The target is a DNA-packaging protein from Eubacteriales, possibly just one domain of it.

Target sequence: MNGLDIVTSREAADWVRADYNDPVLEELIQVSYDYASGAIDGFDEKTKSAKFKRKLKLFMQNAIVSMYDDRGMIGGAAGESKEHKVKFINQSIFIQLQYGTYAETDL

Starting minibinder sequence: EKTIFDVFEYLAERAKGYKSKKDLEKLFAEIFDENEGVIDDFYDMLFIDDEETRKAFDYLGDFLDYLNSLQ

Backbone model:
Amino acid sequence: MNGLDIVTSREAADWVRADYNDPVLEELIQVSYDYASGAIDGFDEKTKSAKFKRKLKLFMQNAIVSMYDDRGMIGGAAGESKEHKVKFINQSIFIQLQYGTYAETDL
Amino acid sequence: EKTIFDVFEYLAERAKGYKSKKDLEKLFAEIFDENEGVIDDFYDMLFIDDEETRKAFDYLGDFLDYLNSLQ
């Protein structure tokens, strides 16, 4: 399993309103996936849960959108409300990925 | 009908007395698991830019600021 099994390039392109063949999209998909894979205890076992995968996809969506926007905003002030919202949403989802209950019956 | 604000109020009440960040994170996850439908709706709502979503986000942010102040 890799990031493209959770988020397709077309989905990522739709979220950031970019051309789906922009090579940066696959990079952001893999980076956000690898971050979660490396940080979450029991990640491989948890990915057997549909509930976990839904939350992982939401985490990746917020991370991809944020990183894509940051890439295009060199030298400008980040939107204060948007930046805080992304940070807190990601943290709330990360806590759930780490400490939530994920069982095979969720499949 | 339970709302995301009811969930946040319950979380805030249960959080009293917790002094460990890790224990509070576990409580956070437990309460969100207990309210999965409301939480799913909440996350769908957060991609909508309106006053209700901003209020819900402010509540989440206030709680997470508190959580992040703990050890």

Nothing here is measured: all structures and effects on binding are computed predictions.

## Trial 1

Q: I can only afford variants predicted to improve binding. Does a binder with arginine in place of Lys22 and alanine in place of Leu60 qualify?

A: No; predicted binding falls below the baseline, the best design so far. Arg22 keeps lysine's contact with target Tyr99, while Ala60 trades target Ser92 for Phe88. The smaller side chain may fill the space less well.

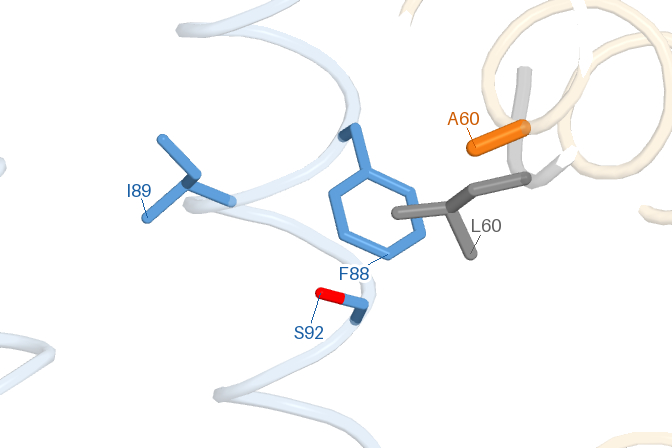
Alanine in place of Leu60 near target Phe88, Ile89 and Ser92, with the old side chain gray, the new orange and target residues blue. Dashes in these pictures mark polar contacts in a single prediction; the text goes by what most predictions agree on, which may be fewer bonds.

## Trial 2

Q: Are glutamine in place of Phe32, asparagine in place of Phe47 and tyrosine in place of Leu64 expected to favour binding?

A: They are predicted to disfavour it strongly, and no reliable complex emerges. In the baseline, Phe32 lies against target Gln96, Leu64 meets Phe88 and Gln91, and Phe47 only grazes the target. Losing hydrophobic packing may contribute.

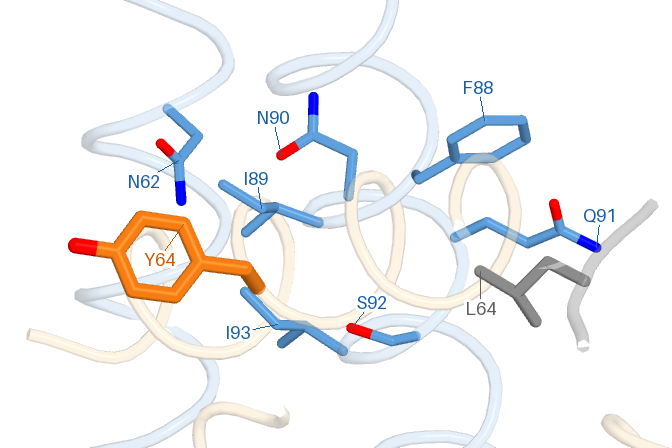
Tyrosine in place of Leu64, overlaid on the baseline pose near target Phe88, Gln91 and Ser92.

## Trial 3

Q: Might lysine in place of Leu46, tyrosine in place of Phe57 and lysine in place of Leu64 weaken predicted binding?

A: Yes, much poorer binding is expected, with no dependable pose. The original residues cover target His84, Lys85, Phe88, Ile89 and Gln91. Added positive charge probably suits neither the hydrophobic side chains nor Lys85.

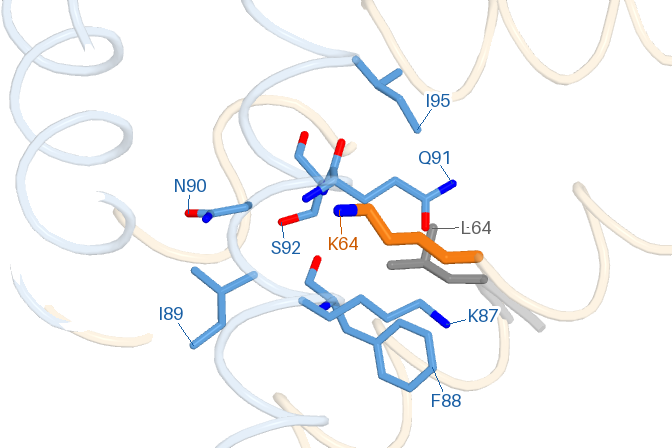
Lysine in place of Leu64, overlaid on the baseline pose near target Phe88 and Gln91.

## Trial 4

Q: Which is predicted to bind more tightly, the baseline or a variant with glycine in place of Lys26, tryptophan in place of Tyr43 and methionine in place of Leu60?

A: The baseline, by a wide predicted margin. Tyr43 nestles against target Leu58, Ile89 and Ile93 and hydrogen-bonds to Ser92 and Gln96; tryptophan, perhaps too bulky, merely brushes Gln61. Binder positions 22 and 26 lose target Tyr99, and Met60 shifts to Phe88 and Ile89.

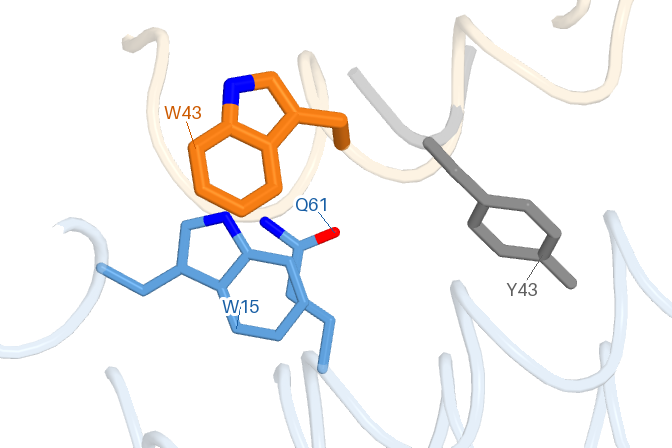
Tryptophan in place of Tyr43 near target Trp15 and Gln61, with the old binder overlaid on the new pose.

## Trial 5

Q: Is modelled binding impaired by threonine in place of Ile39, alanine in place of Tyr43 and isoleucine in place of Leu64?

A: Yes, predicted binding is weaker. Of tyrosine's partners on the target, Ala43 keeps only Leu58. Thr39 gains a hydrogen bond to Gln96 and Ile64 retains leucine's contacts, so the missing ring and hydroxyl are the likeliest cause.

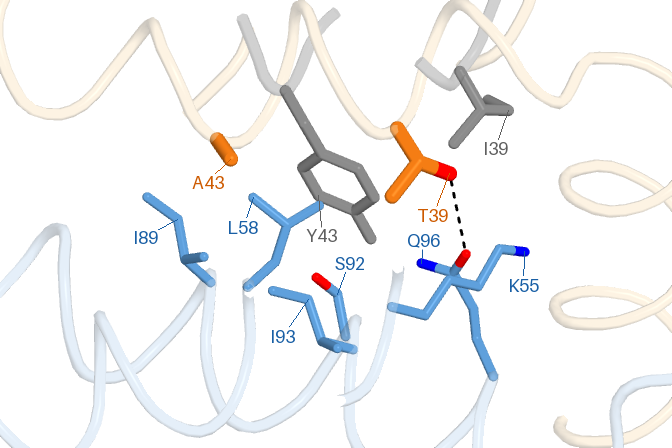
Alanine in place of Tyr43 and threonine in place of Ile39, near target Leu58, Ile89 and Gln96.

## Trial 6

Q: Would a variant with glutamate in place of Lys26, serine in place of Ile48 and isoleucine in place of Leu60 be expected to bind less well than the baseline?

A: Yes, less well, as modelled. Glu26 still meets target Tyr99 and Ser48 gains a backbone hydrogen bond to Lys85, but Ile60 leaves Ser92. Binder Tyr43 also loses its hydrogen bonds and its contact with Ile93, which may outweigh the gain.

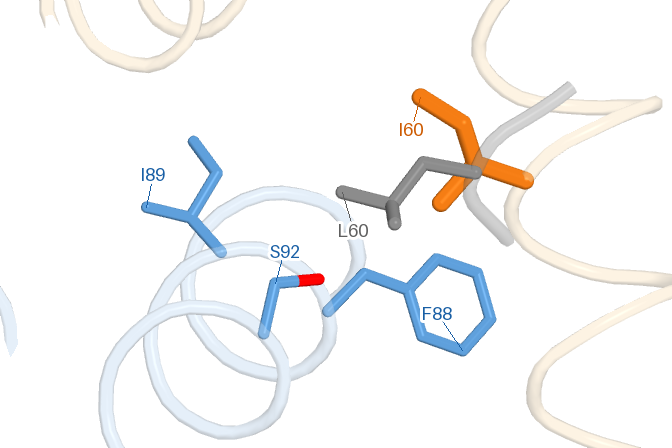
Isoleucine in place of Leu60, near target Phe88, Ile89 and Ser92.

## Trial 7

Q: With a budget for improvements only, do tyrosine in place of Asp33 and glutamine in place of Asp40 qualify?

A: They don't; predicted binding drops. Tyr33 rests against target Lys51 but gives up aspartate's salt bridge to it and hydrogen bond to the Thr101 backbone. Position 40 stays marginal, while binder Glu36 loses its bridge to target Arg54. This basic patch seems to want acidic partners.

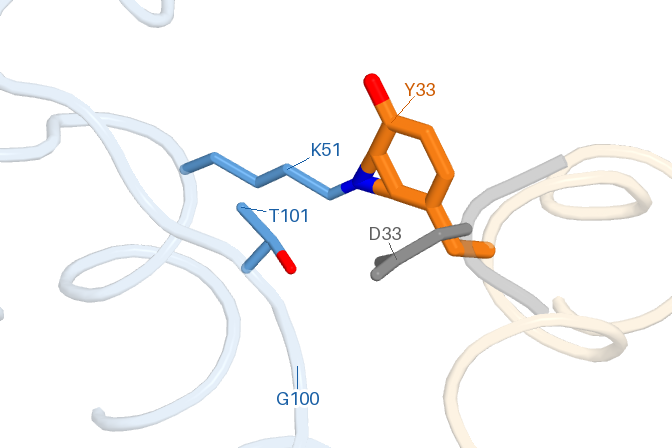
Tyrosine in place of Asp33, near target Lys51 and Thr101.

## Trial 8

Q: Do lysine in place of Glu25, asparagine in place of Phe57 and tryptophan in place of Asn68 favour or disfavour computed binding?

A: They disfavour it heavily in the prediction, leaving the pose uncertain. The original residues supply packing against target Ile95 and Tyr99, a ring against His84, Lys85 and Phe88, and a hydrogen bond to Gln91, respectively. Any of these changes could matter.

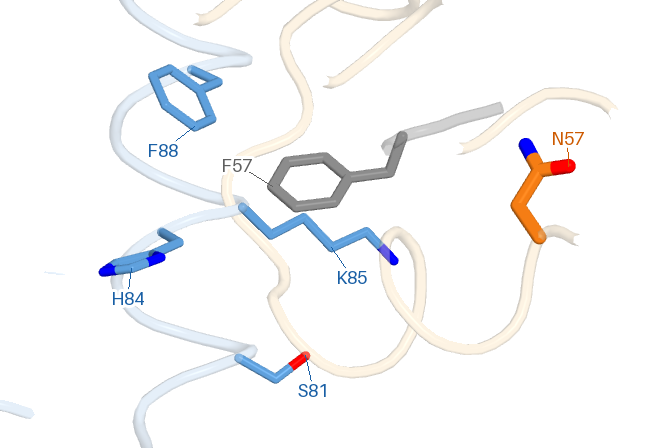
Asparagine in place of Phe57, overlaid on the baseline pose near target His84, Lys85 and Phe88.

## Trial 9

Q: Might a variant with arginine in place of Glu25, asparagine in place of Ala29 and leucine in place of Phe47 be expected to bind more poorly?

A: Yes, far more poorly, with no convincing complex predicted. Glu25 and Ala29 both adjoin target Tyr99, where larger side chains may not fit; Phe47 has little contact to lose.

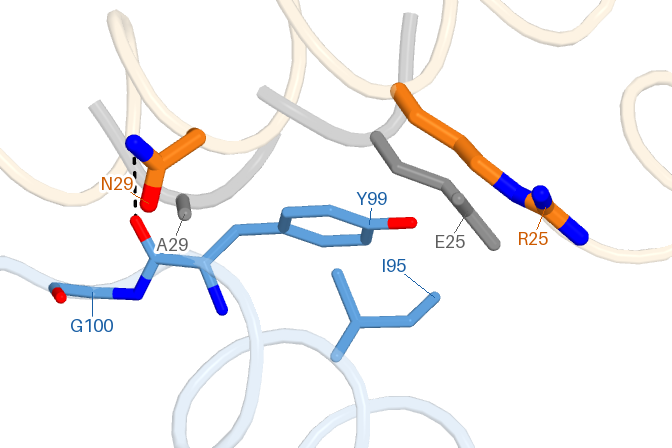
Asparagine in place of Ala29 and arginine in place of Glu25, near target Ile95 and Tyr99.

## Trial 10

Q: Compare the baseline with aspartate in place of Glu25 plus phenylalanine in place of Leu46: which is predicted to bind more tightly?

A: The baseline is, by far. Both residues keep their target partners, and Phe46 adds Val86. Elsewhere, hydrogen bonds to target Thr101 and Gln91 vanish while other polar contacts appear. The contacts don't explain so large a drop.

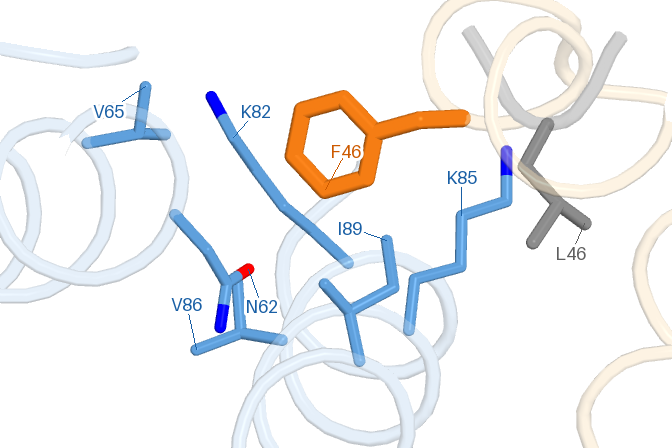
Phenylalanine in place of Leu46, near target Lys85, Val86 and Ile89.

## Trial 11

Q: Is predicted binding impaired by isoleucine in place of Ala29 and leucine in place of Phe47?

A: Severely, the prediction suggests, and no trustworthy pose is found. Branched isoleucine may crowd target Tyr99 where alanine fits. However, Leu47 is also present in trial 9, so these trials cannot separate the positions.

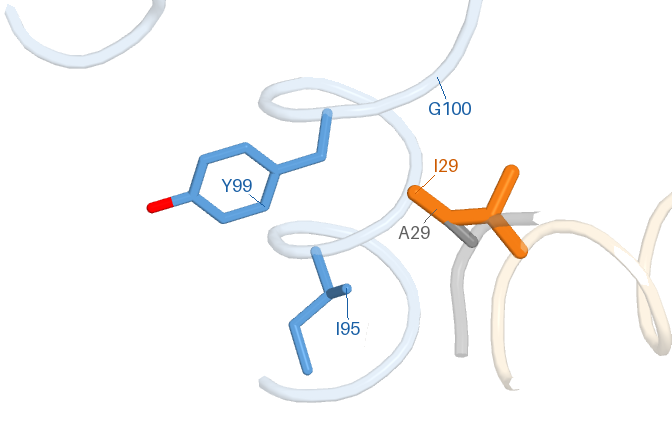
Isoleucine in place of Ala29, near target Ile95, Tyr99 and Gly100.

## Trial 12

Q: Would a variant with asparagine in place of Asp40 and glutamate in place of Gly61 be expected to bind less well than the baseline?

A: No, the variant is predicted to bind better and becomes the baseline. Glycine hardly reaches target Phe88, whereas Glu61 lies against Phe88 and His84 and hydrogen-bonds to the histidine, plausibly driving the gain. Asn40 makes no lasting contact, but binder Asp33 adds a salt bridge to target Lys55.

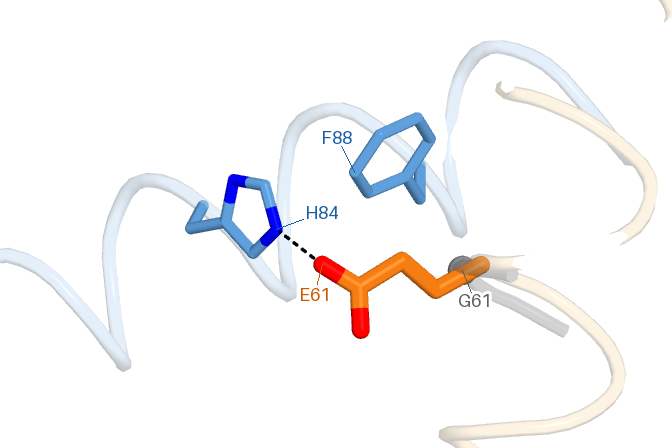
Glutamate in place of Gly61, near target His84 and Phe88.

## Trial 13

Q: If only improvements merit the expense, do serine in place of Asp33 and phenylalanine in place of Leu64 qualify?

A: No; predicted binding falls steeply. Ser33 hydrogen-bonds to target Lys51 but forfeits the salt bridges to Lys51 and Lys55. Phe64 additionally reaches Ser92 and Ile95, yet binder Phe57 loses Phe88 and Leu60 loses Ser92, suggesting that the ring displaces its neighbours.

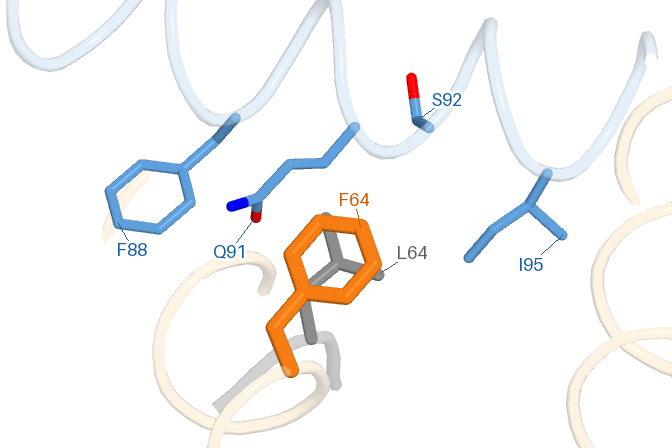
Phenylalanine in place of Leu64, near target Phe88, Gln91, Ser92 and Ile95.

## Trial 14

Q: Are serine in place of Thr3, leucine in place of binder Arg54 and tyrosine in place of Leu67 predicted to favour binding?

A: They are computed to disfavour it sharply. Binder positions 3 and 54 stay off the interface. Tyr67 presses on target Ile95, while binder Glu25 loses Ile95, and Lys22 and Lys26 lose Tyr99. The new ring may nudge the binder's second helix aside.

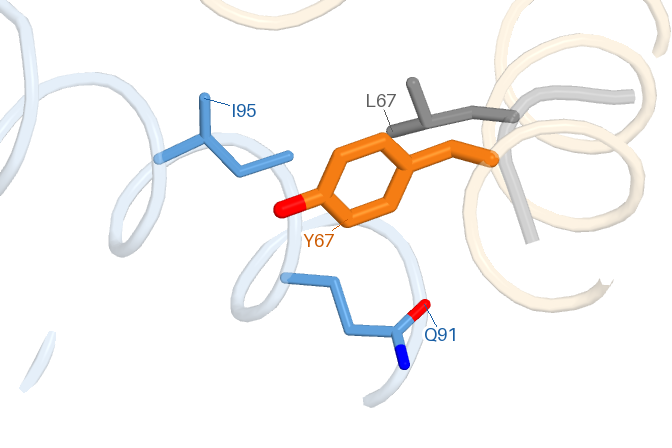
Tyrosine in place of Leu67, near target Gln91 and Ile95.

## Trial 15

Q: Might valine in place of Leu46, leucine in place of Phe47 and alanine in place of Thr53 be expected to weaken binding?

A: No; predicted binding improves, and all are carried into the baseline. Val46 keeps packing against target Lys85 and Ile89, though its backbone hydrogen bond goes. Leu47 reaches Ile89, which phenylalanine does not, and binder Asp49 gains a salt bridge to Lys85. Ala53 makes no steady contact. Smaller side chains may seat better here, and tolerance of Leu47 casts suspicion on the other mutations in trials 9 and 11.

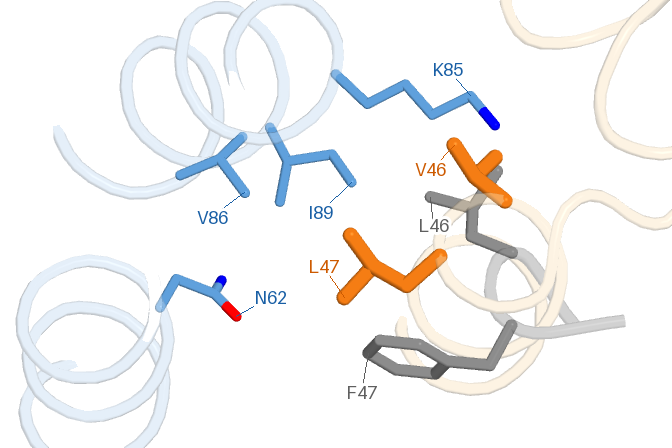
Valine in place of Leu46 and leucine in place of Phe47, near target Lys85 and Ile89.

## Trial 16

Q: Which is expected to bind more tightly, the baseline or a variant with histidine in place of Phe28, glutamate in place of binder Lys55 and tyrosine in place of Leu67?

A: The baseline, by a large predicted margin; the variant has no reliable pose. Phe28 normally meets target Ser92 and Ile95, Leu67 skims Ile95, and binder Lys55 is off the interface. Tyr67, shared with trial 14, is a suspect.

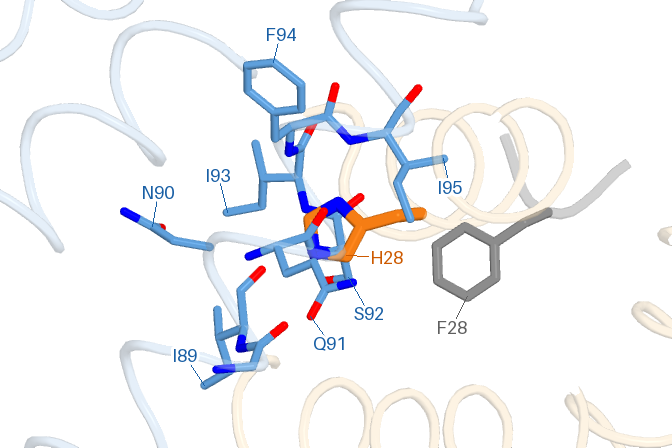
Histidine in place of Phe28, overlaid on the baseline pose near target Ser92 and Ile95.

## Trial 17

Q: Is computed binding impaired by methionine in place of Tyr43, alanine in place of Asp49 and isoleucine in place of Leu64?

A: Yes, badly in the prediction, with no credible complex. Methionine lacks the hydroxyl that bonds to target Ser92 and Gln96, and alanine cannot bridge to Lys85. Ile64 keeps its contacts in trial 5, so those polar losses seem likelier causes.

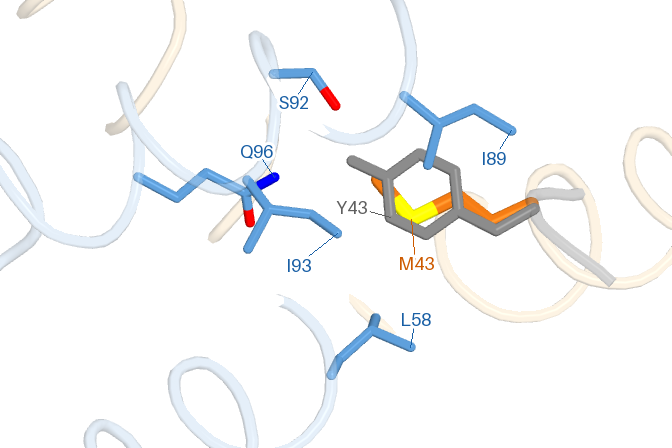
Methionine in place of Tyr43, near target Leu58, Ser92 and Gln96.

## Trial 18

Q: Would a variant with tyrosine in place of Phe57, glutamine in place of Glu61 and tyrosine in place of Leu64 be predicted to bind less well than the baseline?

A: Yes, much less well, as modelled. Gln61 loses the hydrogen bond to target His84; Tyr57 gains one but leaves Lys85. Tyr64 bonds to the Ser92 backbone, while binder Asn68 loses Gln91. The new bonds may not compensate for a disturbed fit.

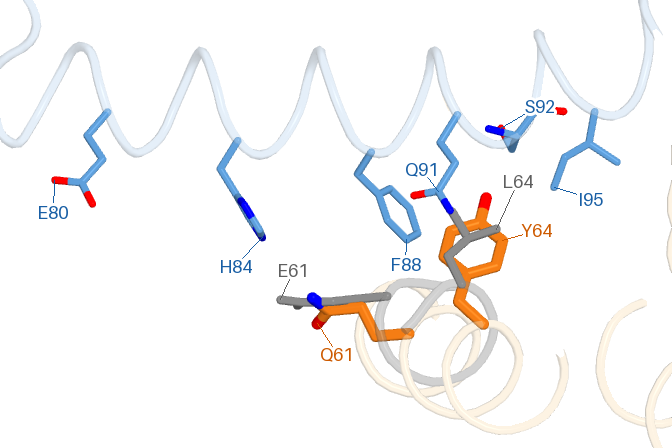
Tyrosine in place of Leu64 and glutamine in place of Glu61, near target His84, Phe88 and Ser92.

## Trial 19

Q: I can fund only improvements. Do glutamate in place of Asp6, histidine in place of Phe28 and aspartate in place of Gly37 qualify?

A: They don't; predicted binding is about flat, so the baseline stays. His28 preserves the ring's packing against target Ser92 and Ile95 and adds a hydrogen bond to Ser92; the other mutations make no steady contact. Histidine alone therefore probably doesn't explain trial 16.

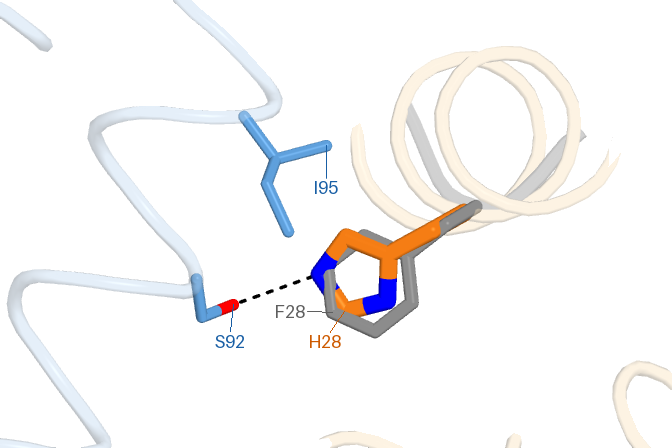
Histidine in place of Phe28, near target Ser92 and Ile95.

## What the target wants

The best predicted design comes from trial 15 and carries Asn40, Val46, Leu47, Ala53 and Glu61.

Final sequence: EKTIFDVFEYLAERAKGYKSKKDLEKLFAEIFDENEGVINDFYDMVLIDDEEARKAFDYLEDFLDYLNSLQ

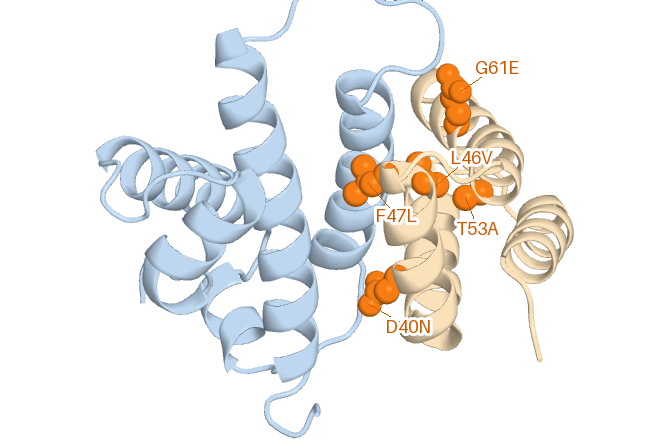
The final complex, with the target pale blue, the binder pale orange and side chains that differ from the start as orange spheres.

The predictions favour a binder whose second and third helices cover the target helix running from His84 to Tyr99. Binder Tyr43 appears central, combining hydrophobic packing with hydrogen bonds to target Ser92 and Gln96. Around it, they favour Val46 and Leu47 against target Ile89, Phe57 and Leu64 against Phe88, leucine at 60, phenylalanine or histidine at 28, and a small alanine at 29 beside Tyr99.

At the edges, they favour acidic binder residues: Asp33 for target Lys51 and Lys55, Glu36 for Arg54, Asp49 for Lys85 and Glu61 for His84.

Because mutations are tested in groups, individual effects remain inferences. The predictions argue against replacing Tyr43, neutralising those acids, enlarging Ala29, or putting aromatic rings at binder positions 46, 64 and 67, even where a ring adds contacts.